# A minibinder against an Anopheles globin

The binder covers a mostly helical surface of a globin domain-containing protein from Anopheles. This surface runs along a helical stretch near the N-terminus and takes in part of another helix and some neighbouring loops.

Target sequence: MADSTGLSAAEKISLFSAWGLIRKDLDVHGRNMLLLLFQKYPHYTDYFDFTDDTKADSLVDNKSLFAQSIHIVKALGSLIEYGLKDTRLFHETLKRIARWHEQRNVYGCDVLIIGEVMLTYLTQTLGRQTPAMLGDAFQKLFQTISYRFPAGPAE

Starting binder, 64 residues: MSSSEKLVNYLRSVYRSLKETKDADRAERRIEGIRFVFGSEDEMPKEVRRIYRAFKKLYREIIG

The predicted pose of the binder on its target:
């Protein structure tokens, strides 16, 4: 039985446990998730300003990218590590995340694409030890997040 | 199958996988995950508590 997060107990266990496996290197994983996003969907580079790090020779070394990736994984971590056991906090955190993206043309479909890429990355990173319910958990989490974003351009 | 039966079957399958792989880090993360969702051992449903104790025993055996 899922609560208002959209996740069952087994899904929450799977997601929290998988997140725990990457927690100590979250800065590396966050950068690599964004790099994978740009590899699969190059137009998302337009949503980020990489010119602030004028000393970077490549995206791998770009500190503006690195800083932005940290913010993304910290927001996701707060939903997982705090929000999944406190549904009021979960939904307040979602409101804040969605508000932060107002005026940036980020829609629900973009959230689902980012979730797909992050799941692909986690599955590659965890390999054969990927929890069987991680896929379902991640898809449900990002579906719930996506509902807080506009379906398309404002009319 | 009830939501409770699905959870127990899932946890049993995870236990068997960890017993074969002997992955201490993953076992510890599972222990943490169960505690995260259900709280203290005394607050766990009986079937979950039994499996939780099995995970703790497996972890201790792995790290020996």
């Amino acid at each position: 039985m899922a609560d208002s997060t959209g996740l069952s107990a087994a899904e929450k266990i799977s997601l929290f446990s998988a997140w725990g496996l990457i927690r100590k290197d979250l800065d590396v994983h966050g950068r690599n998730m964004l790099l994978l996003l740009f590899q699969k969907y190059p137009h998302y580079t337009d949503y980020f300003d990489f010119t602030d790090d004028t000393k970077a020779d490549s995206l791998v070394d770009n500190k503006s990218l690195f800083a932005q990736s940290i913010h993304i994984v910290k927001a996701l971590g707060s939903l997982i590590e705090y929000g999944l056991k406190d549904t009021r906090l979960f939904h307040e955190t979602l409101k804040r995340i969605a508000r932060w993206h107002e005026q940036r043309n980020v829609y629900g479909c973009d959230v689902l694409i980012i979730g797909e890429v992050m799941l692909t990355y986690l599955t590659q990173t965890l390999g054969r030890q990927t929890p069987a319910m991680l896929g379902d958990a991640f898809q449900k989490l990002f579906q719930t997040i996506s509902y807080r974003f506009p379906a398309g351009p404002a009319e | 199958m009830s939501s409770s039966e699905k959870l127990v079957n899932y946890l049993r399958s995870v236990y068997r996988s960890l017993k074969e792989t002997k992955d201490a880090d993953r076992a510890e993360r599972r222990i943490e995950g169960i505690r995260f969702v259900f709280g203290s051992e005394d607050e766990m449903p009986k079937e979950v508590r039994r499996i939780y104790r099995a995970f703790k025993k497996l972890y201790r055996e792995i790290i020996g």

All structures and binding outcomes here come from computation, not from measurement. Each candidate is made from, and compared with, the parent sequence, meaning the best design so far. Substitutions are always in the binder.

## Helix 2 and its neighbours

The first candidate is p.Arg29Gln + p.Gly33Ala. Arg29 lies against target Ser17, Gly20 and Leu21, makes a backbone hydrogen bond with that serine, and sits near the like-charged target Arg23. Gly33 grazes target Ile13, Phe16 and Ser17. Predicted affinity decreases, and no reliable pose emerges. An added methyl at 33 may crowd the target helix, but the pair does not isolate this.

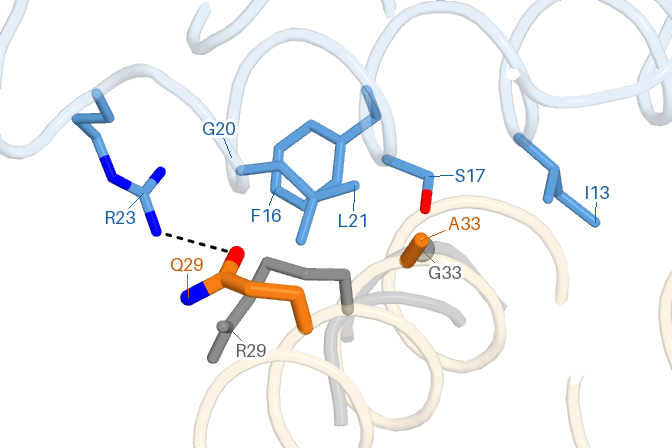
p.Arg29Gln + p.Gly33Ala near target Phe16, Ser17 and Arg23, with old side chains gray, new ones orange and target residues blue. In every panel, a dashed line is a polar contact in that particular model; the text goes by what most predictions agree on, which may be fewer bonds.

In p.Asp25Asn + p.Val37Gln, the original aspartate just reaches target Leu21, while the valine rests on target Ala9, Lys12 and Ile13. The pair is predicted to impair binding. Its placement is uncertain, though glutamine plausibly suits that largely nonpolar patch less than valine does.

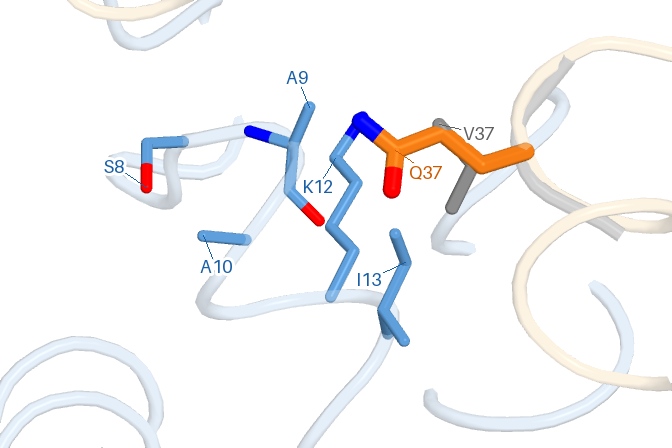
p.Val37Gln, overlaid on the parent's pose, with target Ala9, Lys12 and Ile13.

With p.Leu7Phe + p.Phe38Trp, two residues touching target Ala9 grow larger; Leu7, on helix 1, also meets target Ala10. Predicted affinity falls. The complex cannot be modelled confidently, so crowding by the larger rings is only a guess.

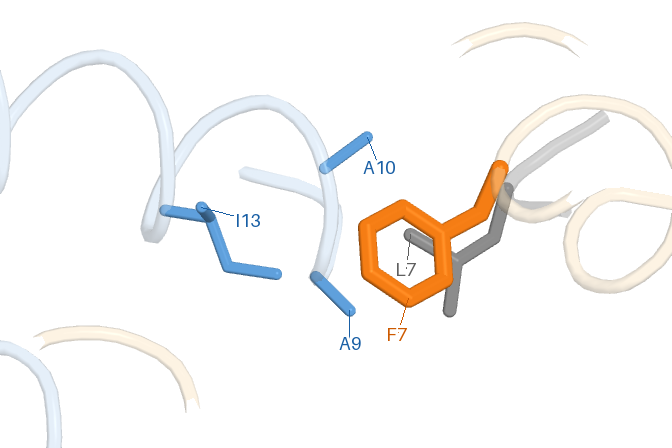
p.Leu7Phe, overlaid on the parent's pose, with target Ala9, Ala10 and Ile13.

The loop residue Asp23 hydrogen-bonds to target Gln129, and Phe36 nestles among target Phe16, Glu81, Leu84 and Lys85. Changing both, p.Asp23Leu + p.Phe36Trp, is predicted to impair binding and leaves the pose unresolved. Leucine has no side-chain hydrogen bond to offer, and tryptophan may be too large.

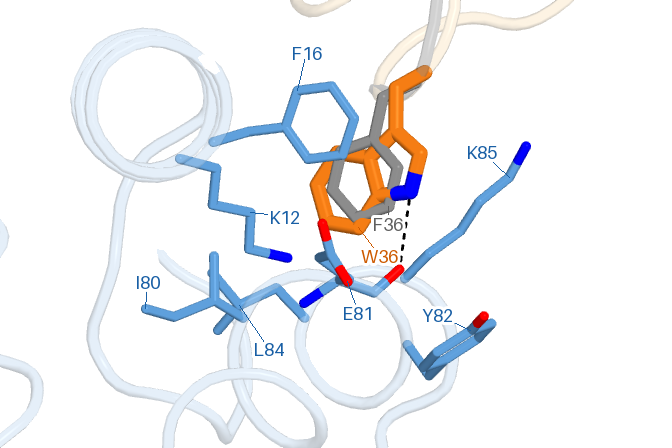
p.Phe36Trp beside target Phe16, Glu81, Leu84 and Lys85.

Next, p.Arg29Gln + p.Phe36Lys replaces the arginine on target Ser17, Gly20 and Leu21 and the ring between target Phe16 and Leu84. Predicted affinity decreases, without a dependable pose. Lysine would give up aromatic packing and bring a positive charge near target Lys85.

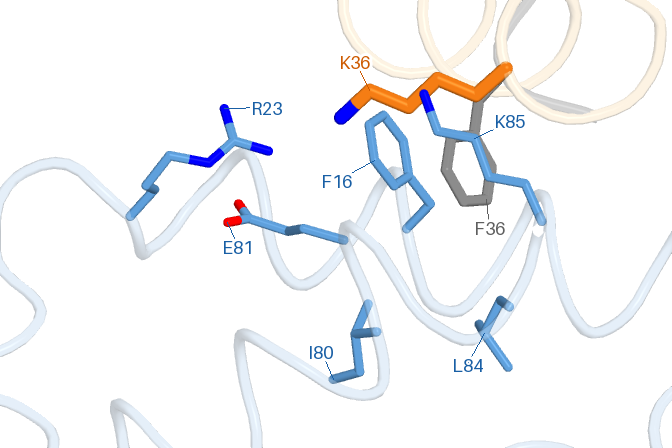
p.Phe36Lys, overlaid on the parent's pose, with target Phe16, Glu81, Leu84 and Lys85.

## The face around target Ile13 and Leu21

In p.Asp25Glu + p.Arg26Ala, the outgoing Asp25 skims target Leu21, and Arg26 leans on target Leu21 and Gln129. Predicted affinity increases, and this becomes the parent sequence. Glu25 packs against the leucine and forms a salt bridge with target Lys24, while Ala26 keeps no stable contact. Glutamate's extra reach probably helps, as may removing a positive charge near a basic patch.

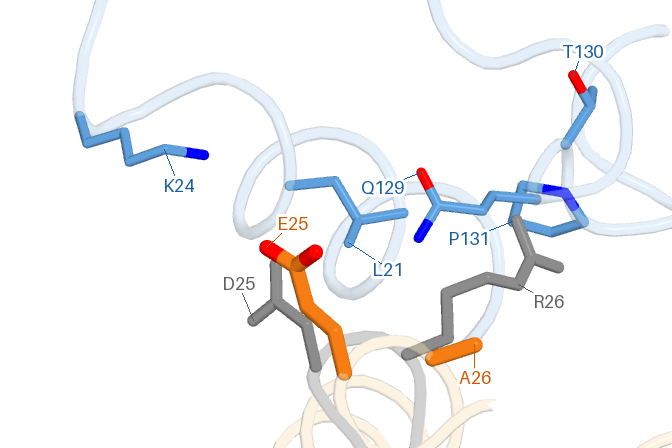
p.Asp25Glu + p.Arg26Ala with target Leu21, Lys24 and Gln129.

Both residues replaced in p.Ile34Lys + p.Val37Ala contact target Ile13, and Val37 also covers target Ala9 and Lys12. Predicted affinity drops sharply. No trustworthy pose results, but adding a charge and shortening a side chain would likely strip nonpolar cover from the target isoleucine.

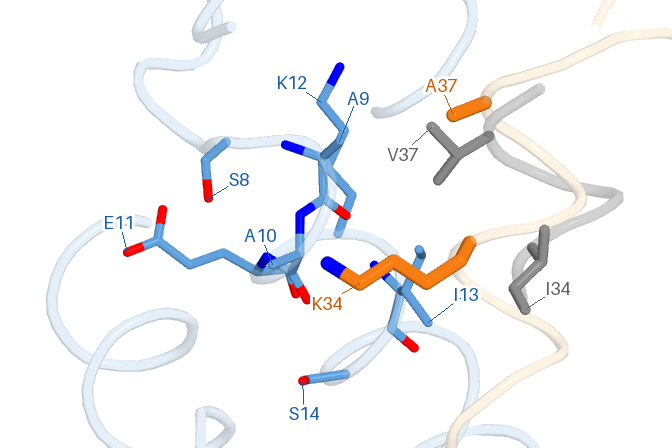
p.Ile34Lys + p.Val37Ala, overlaid on the parent's pose, with target Ala9, Lys12 and Ile13.

Now p.Arg29Gln is tried alone, at the residue lying on target Ser17, Gly20 and Leu21. It is predicted to improve binding and is carried forward. Gln29 keeps that packing and the backbone hydrogen bond, so the contacts do not explain the gain; less positive charge near target Arg23 and Lys24 might. The earlier losses involving this substitution may therefore stem from its partners, although the parent differed.

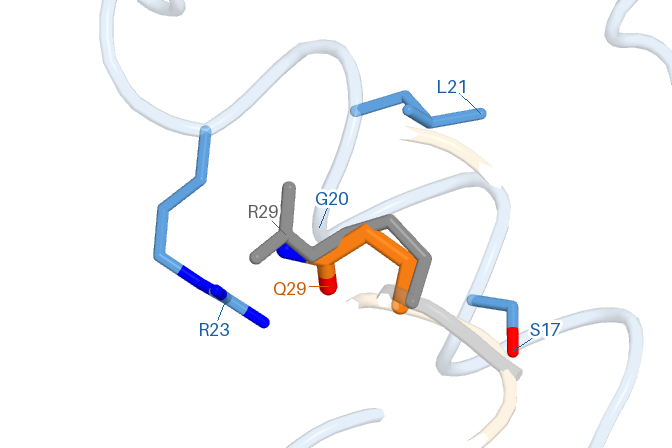
p.Arg29Gln with target Ser17, Gly20, Leu21 and Arg23.

The candidate p.Leu11Met + p.Ala26Met alters two marginal contacts, Leu11 with target Ile13 and Ala26 with target Leu21. A large decrease in predicted affinity follows. Met26 reaches target Gln129, but Met11 has no lasting contact and binder Leu7 loses target Ala9. Helix 1 may have shifted.

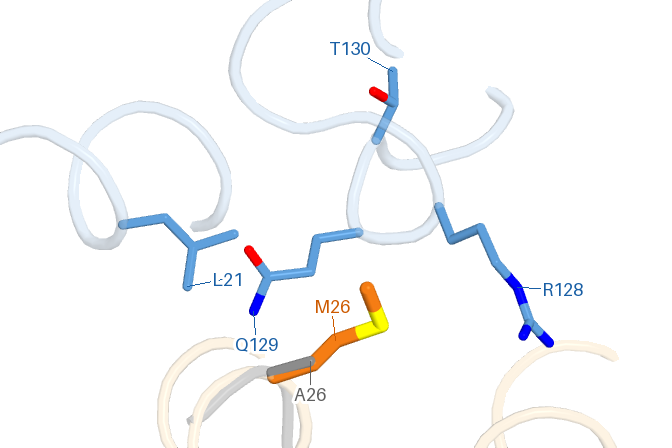
p.Ala26Met near target Leu21 and Gln129.

## The aromatic residues and the middle of the site

Tyr10 spans target Ala10 and Met133 and hydrogen-bonds to target Ser14, while Phe36 sits among target Phe16, Glu81, Leu84 and Lys85. Together, p.Tyr10Gly + p.Phe36Tyr is predicted to impair binding severely. Tyr36 retains the packing and adds hydrogen bonds to the target backbone at Ile80, Leu84 and Lys85, whereas Gly10 loses its hold. The missing ring, and glycine's tendency to loosen helices, are the likelier causes.

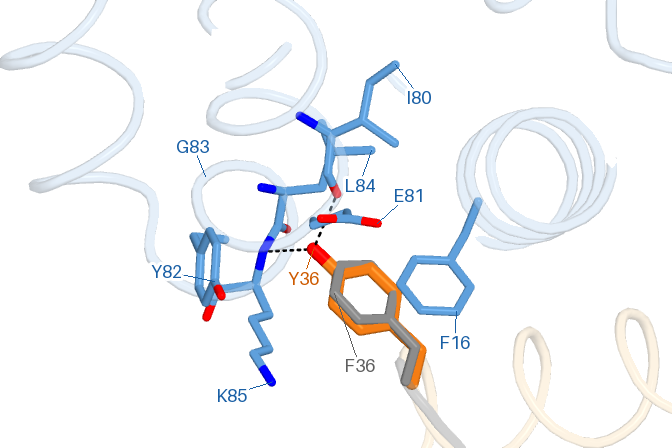
p.Phe36Tyr with target Phe16, Ile80, Leu84 and Lys85.

In p.Gln29Phe + p.Val37Ile, larger residues replace the glutamine over target Ser17, Gly20 and Leu21 and the valine on target Ala9, Lys12 and Ile13. Predicted affinity decreases greatly, and the binder finds no convincing placement. Either site may lack the room.

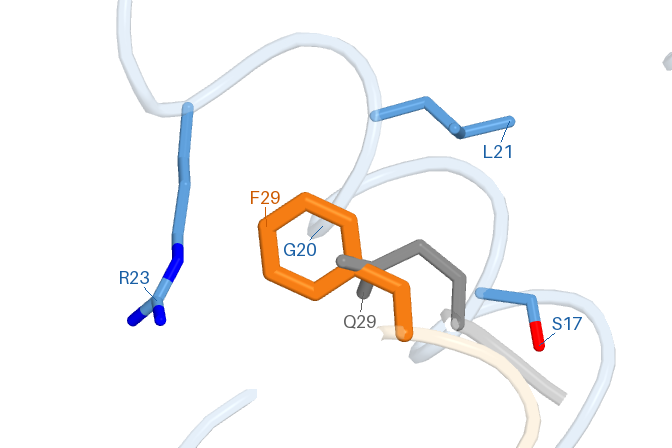
p.Gln29Phe beside target Ser17, Gly20 and Leu21.

The single substitution p.Gln29Tyr changes only the contact with target Ser17, Gly20 and Leu21. It is predicted to impair binding strongly, again with an uncertain pose. Since slender arginine and glutamine both fit, a rigid ring probably cannot be accommodated where the helices approach at the target glycine.

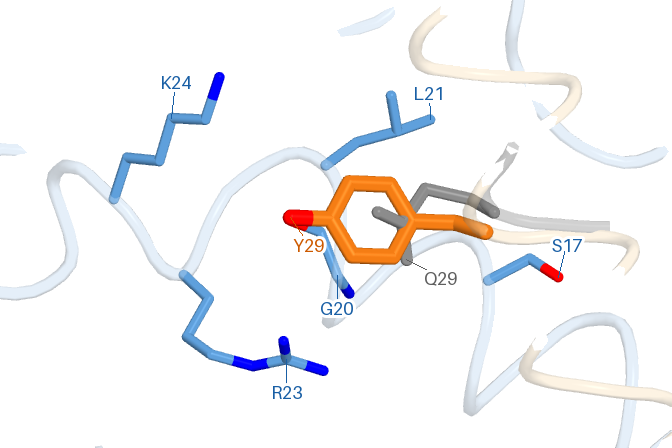
p.Gln29Tyr beside target Ser17, Gly20, Leu21 and Arg23.

For p.Ser17Gln + p.Arg30Val, binder Ser17 starts with no persistent contact, and Arg30 rests on target Pro131. Predicted affinity increases markedly, giving a new parent sequence. Gln17 hydrogen-bonds to the backbone of target Arg128, and Val30 lightly brushes target Ile13 and Ser17. The new bond and the removal of a bulky cation could each contribute.

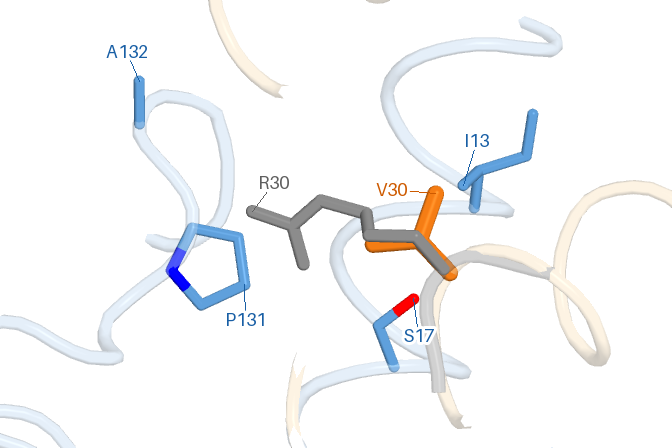
p.Arg30Val with target Ile13, Ser17 and Pro131.

In p.Glu32Gln + p.Phe36Gln, Glu32 only grazes target Phe16, which Phe36 contacts along with target Glu81, Leu84 and Lys85. Predicted affinity decreases. Both glutamines touch target Phe16, and Gln36 hydrogen-bonds to target Lys85 and the backbone of target Glu81, but no longer packs on target Leu84. Polar bonds seem a poor exchange for the ring, though the lost charge at 32 may also matter.

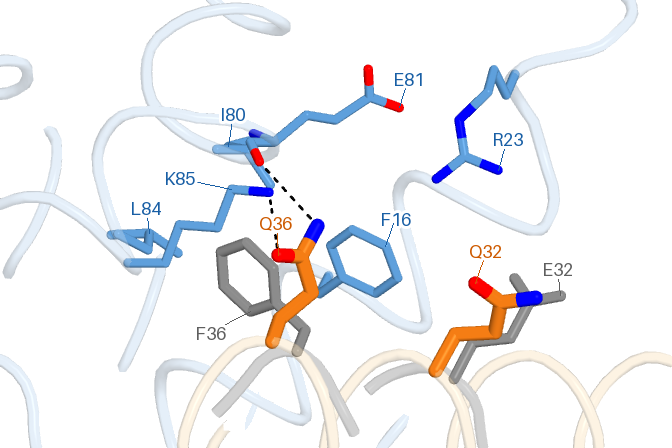
p.Glu32Gln + p.Phe36Gln with target Phe16, Glu81, Leu84 and Lys85.

## Helix 1

The substitution p.Leu7Val shortens the side chain resting on target Ala9 and Ala10. Predicted affinity is essentially unchanged, and the parent sequence stays. Valine covers both alanines, and binder Leu11 now packs against target Ile13, so a smaller aliphatic residue appears sufficient.

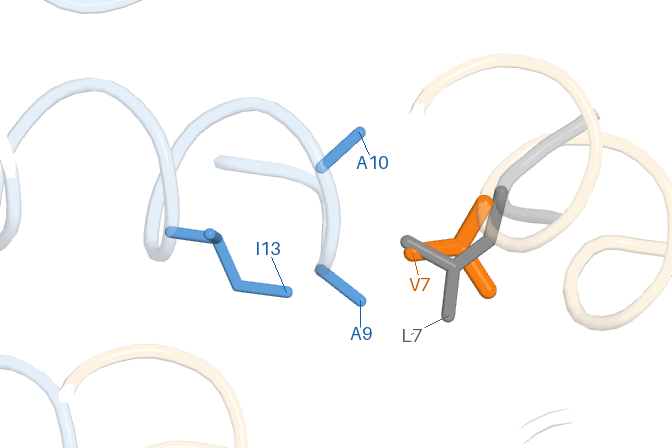
p.Leu7Val with target Ala9, Ala10 and Ile13.

At the same contact with target Ala9 and Ala10, p.Leu7Arg is predicted to impair binding heavily. Arg7 makes no consistent contact with the target. The alanine methyls offer nothing to a charged group and likely need a compact, nonpolar partner.

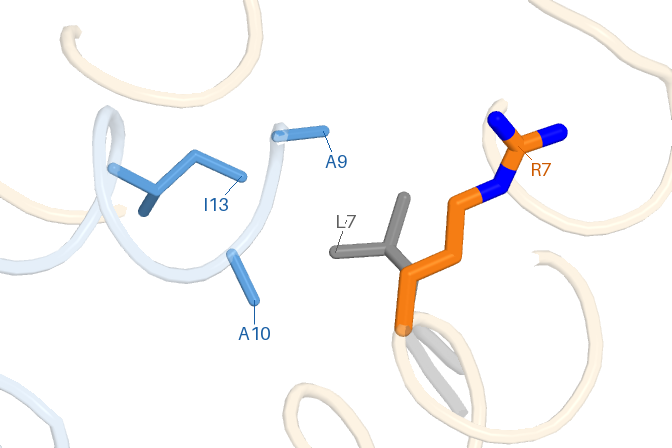
p.Leu7Arg with target Ala9, Ala10 and Ile13.

Neither residue replaced in p.Lys6Glu + p.Val14Glu has a stable target contact. Predicted affinity increases, and both substitutions enter the parent sequence. Glu6 hydrogen-bonds to target Ser8 and packs on target Ala10 and Met133, despite the like charge of nearby target Glu11. Glu14 hydrogen-bonds to the backbone of target Ala132, and binder Tyr10 gains packing on target Ile13, Ser14 and Ala132. Together they seem to seat helix 1 more closely.

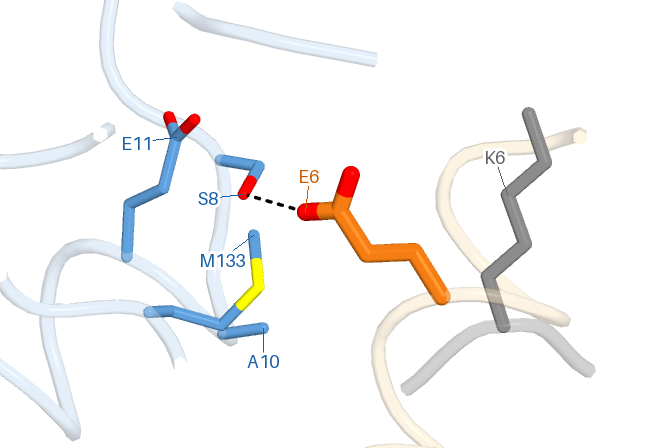
p.Lys6Glu with target Ser8, Ala10, Glu11 and Met133.

The candidate p.Leu7Val + p.Asn9Arg changes the leucine on target Ala9 and Ala10 and an asparagine with no regular contact. Predicted affinity holds about level, so neither is kept. Val7 preserves the packing and Arg9 stays unengaged. Binder Leu11 gains target Ile13 while Glu6 loses target Ser8 and Met133, changes that may offset each other.

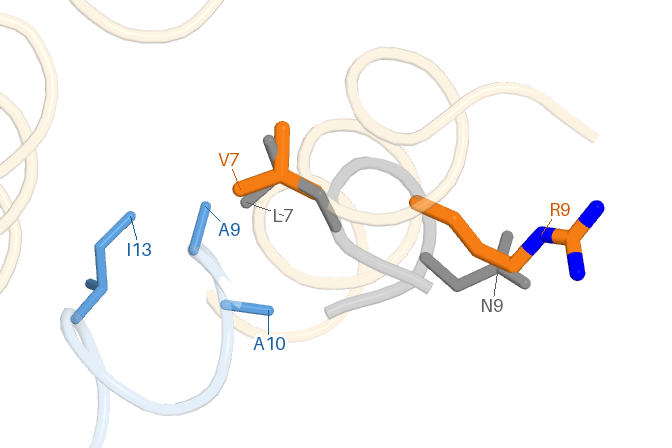
p.Leu7Val + p.Asn9Arg with target Ala9, Ala10 and Ile13.

## The whole interface

The best design carries p.Lys6Glu + p.Val14Glu + p.Ser17Gln + p.Asp25Glu + p.Arg26Ala + p.Arg29Gln + p.Arg30Val. Its predicted affinity is far above that of the start, and its interface is modelled with confidence.

Final sequence: MSSSEELVNYLRSEYRQLKETKDAEAAEQVIEGIRFVFGSEDEMPKEVRRIYRAFKKLYREIIG

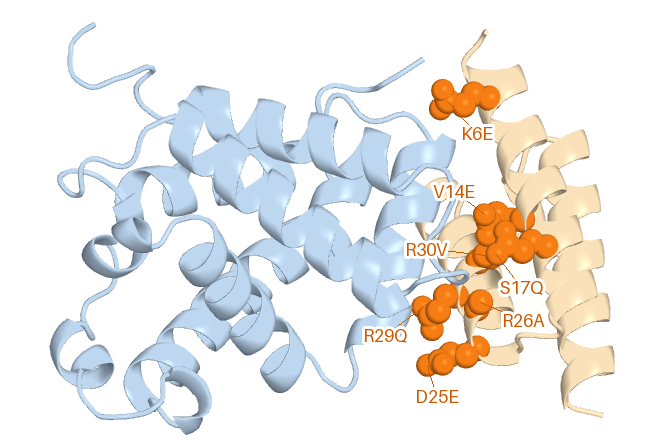
The final complex, with the target pale blue, the binder pale orange and side chains that differ from the start as orange spheres.

The predictions favor a nonpolar centre: leucine or valine at binder position 7 on target Ala9 and Ala10, Tyr10 between target Ala10 and Met133, Ile34 and Val37 near target Ile13, and Phe36 against target Phe16 and Leu84. Around it they favor long polar side chains, with binder Glu6, Glu14 and Gln17 reaching target Ser8 and the loop backbone, Glu25 paired with target Lys24, and Gln29 over target Gly20. Support for most of these comes from paired substitutions.

The predictions disfavor arginine at binder position 7 and an aromatic ring at 29, and prefer glutamine to arginine at 29. Less directly, they argue against arginines at 26 and 30, removing the ring at 10, and replacing the hydrophobic residues at 34, 36 and 37 with charged or amide side chains.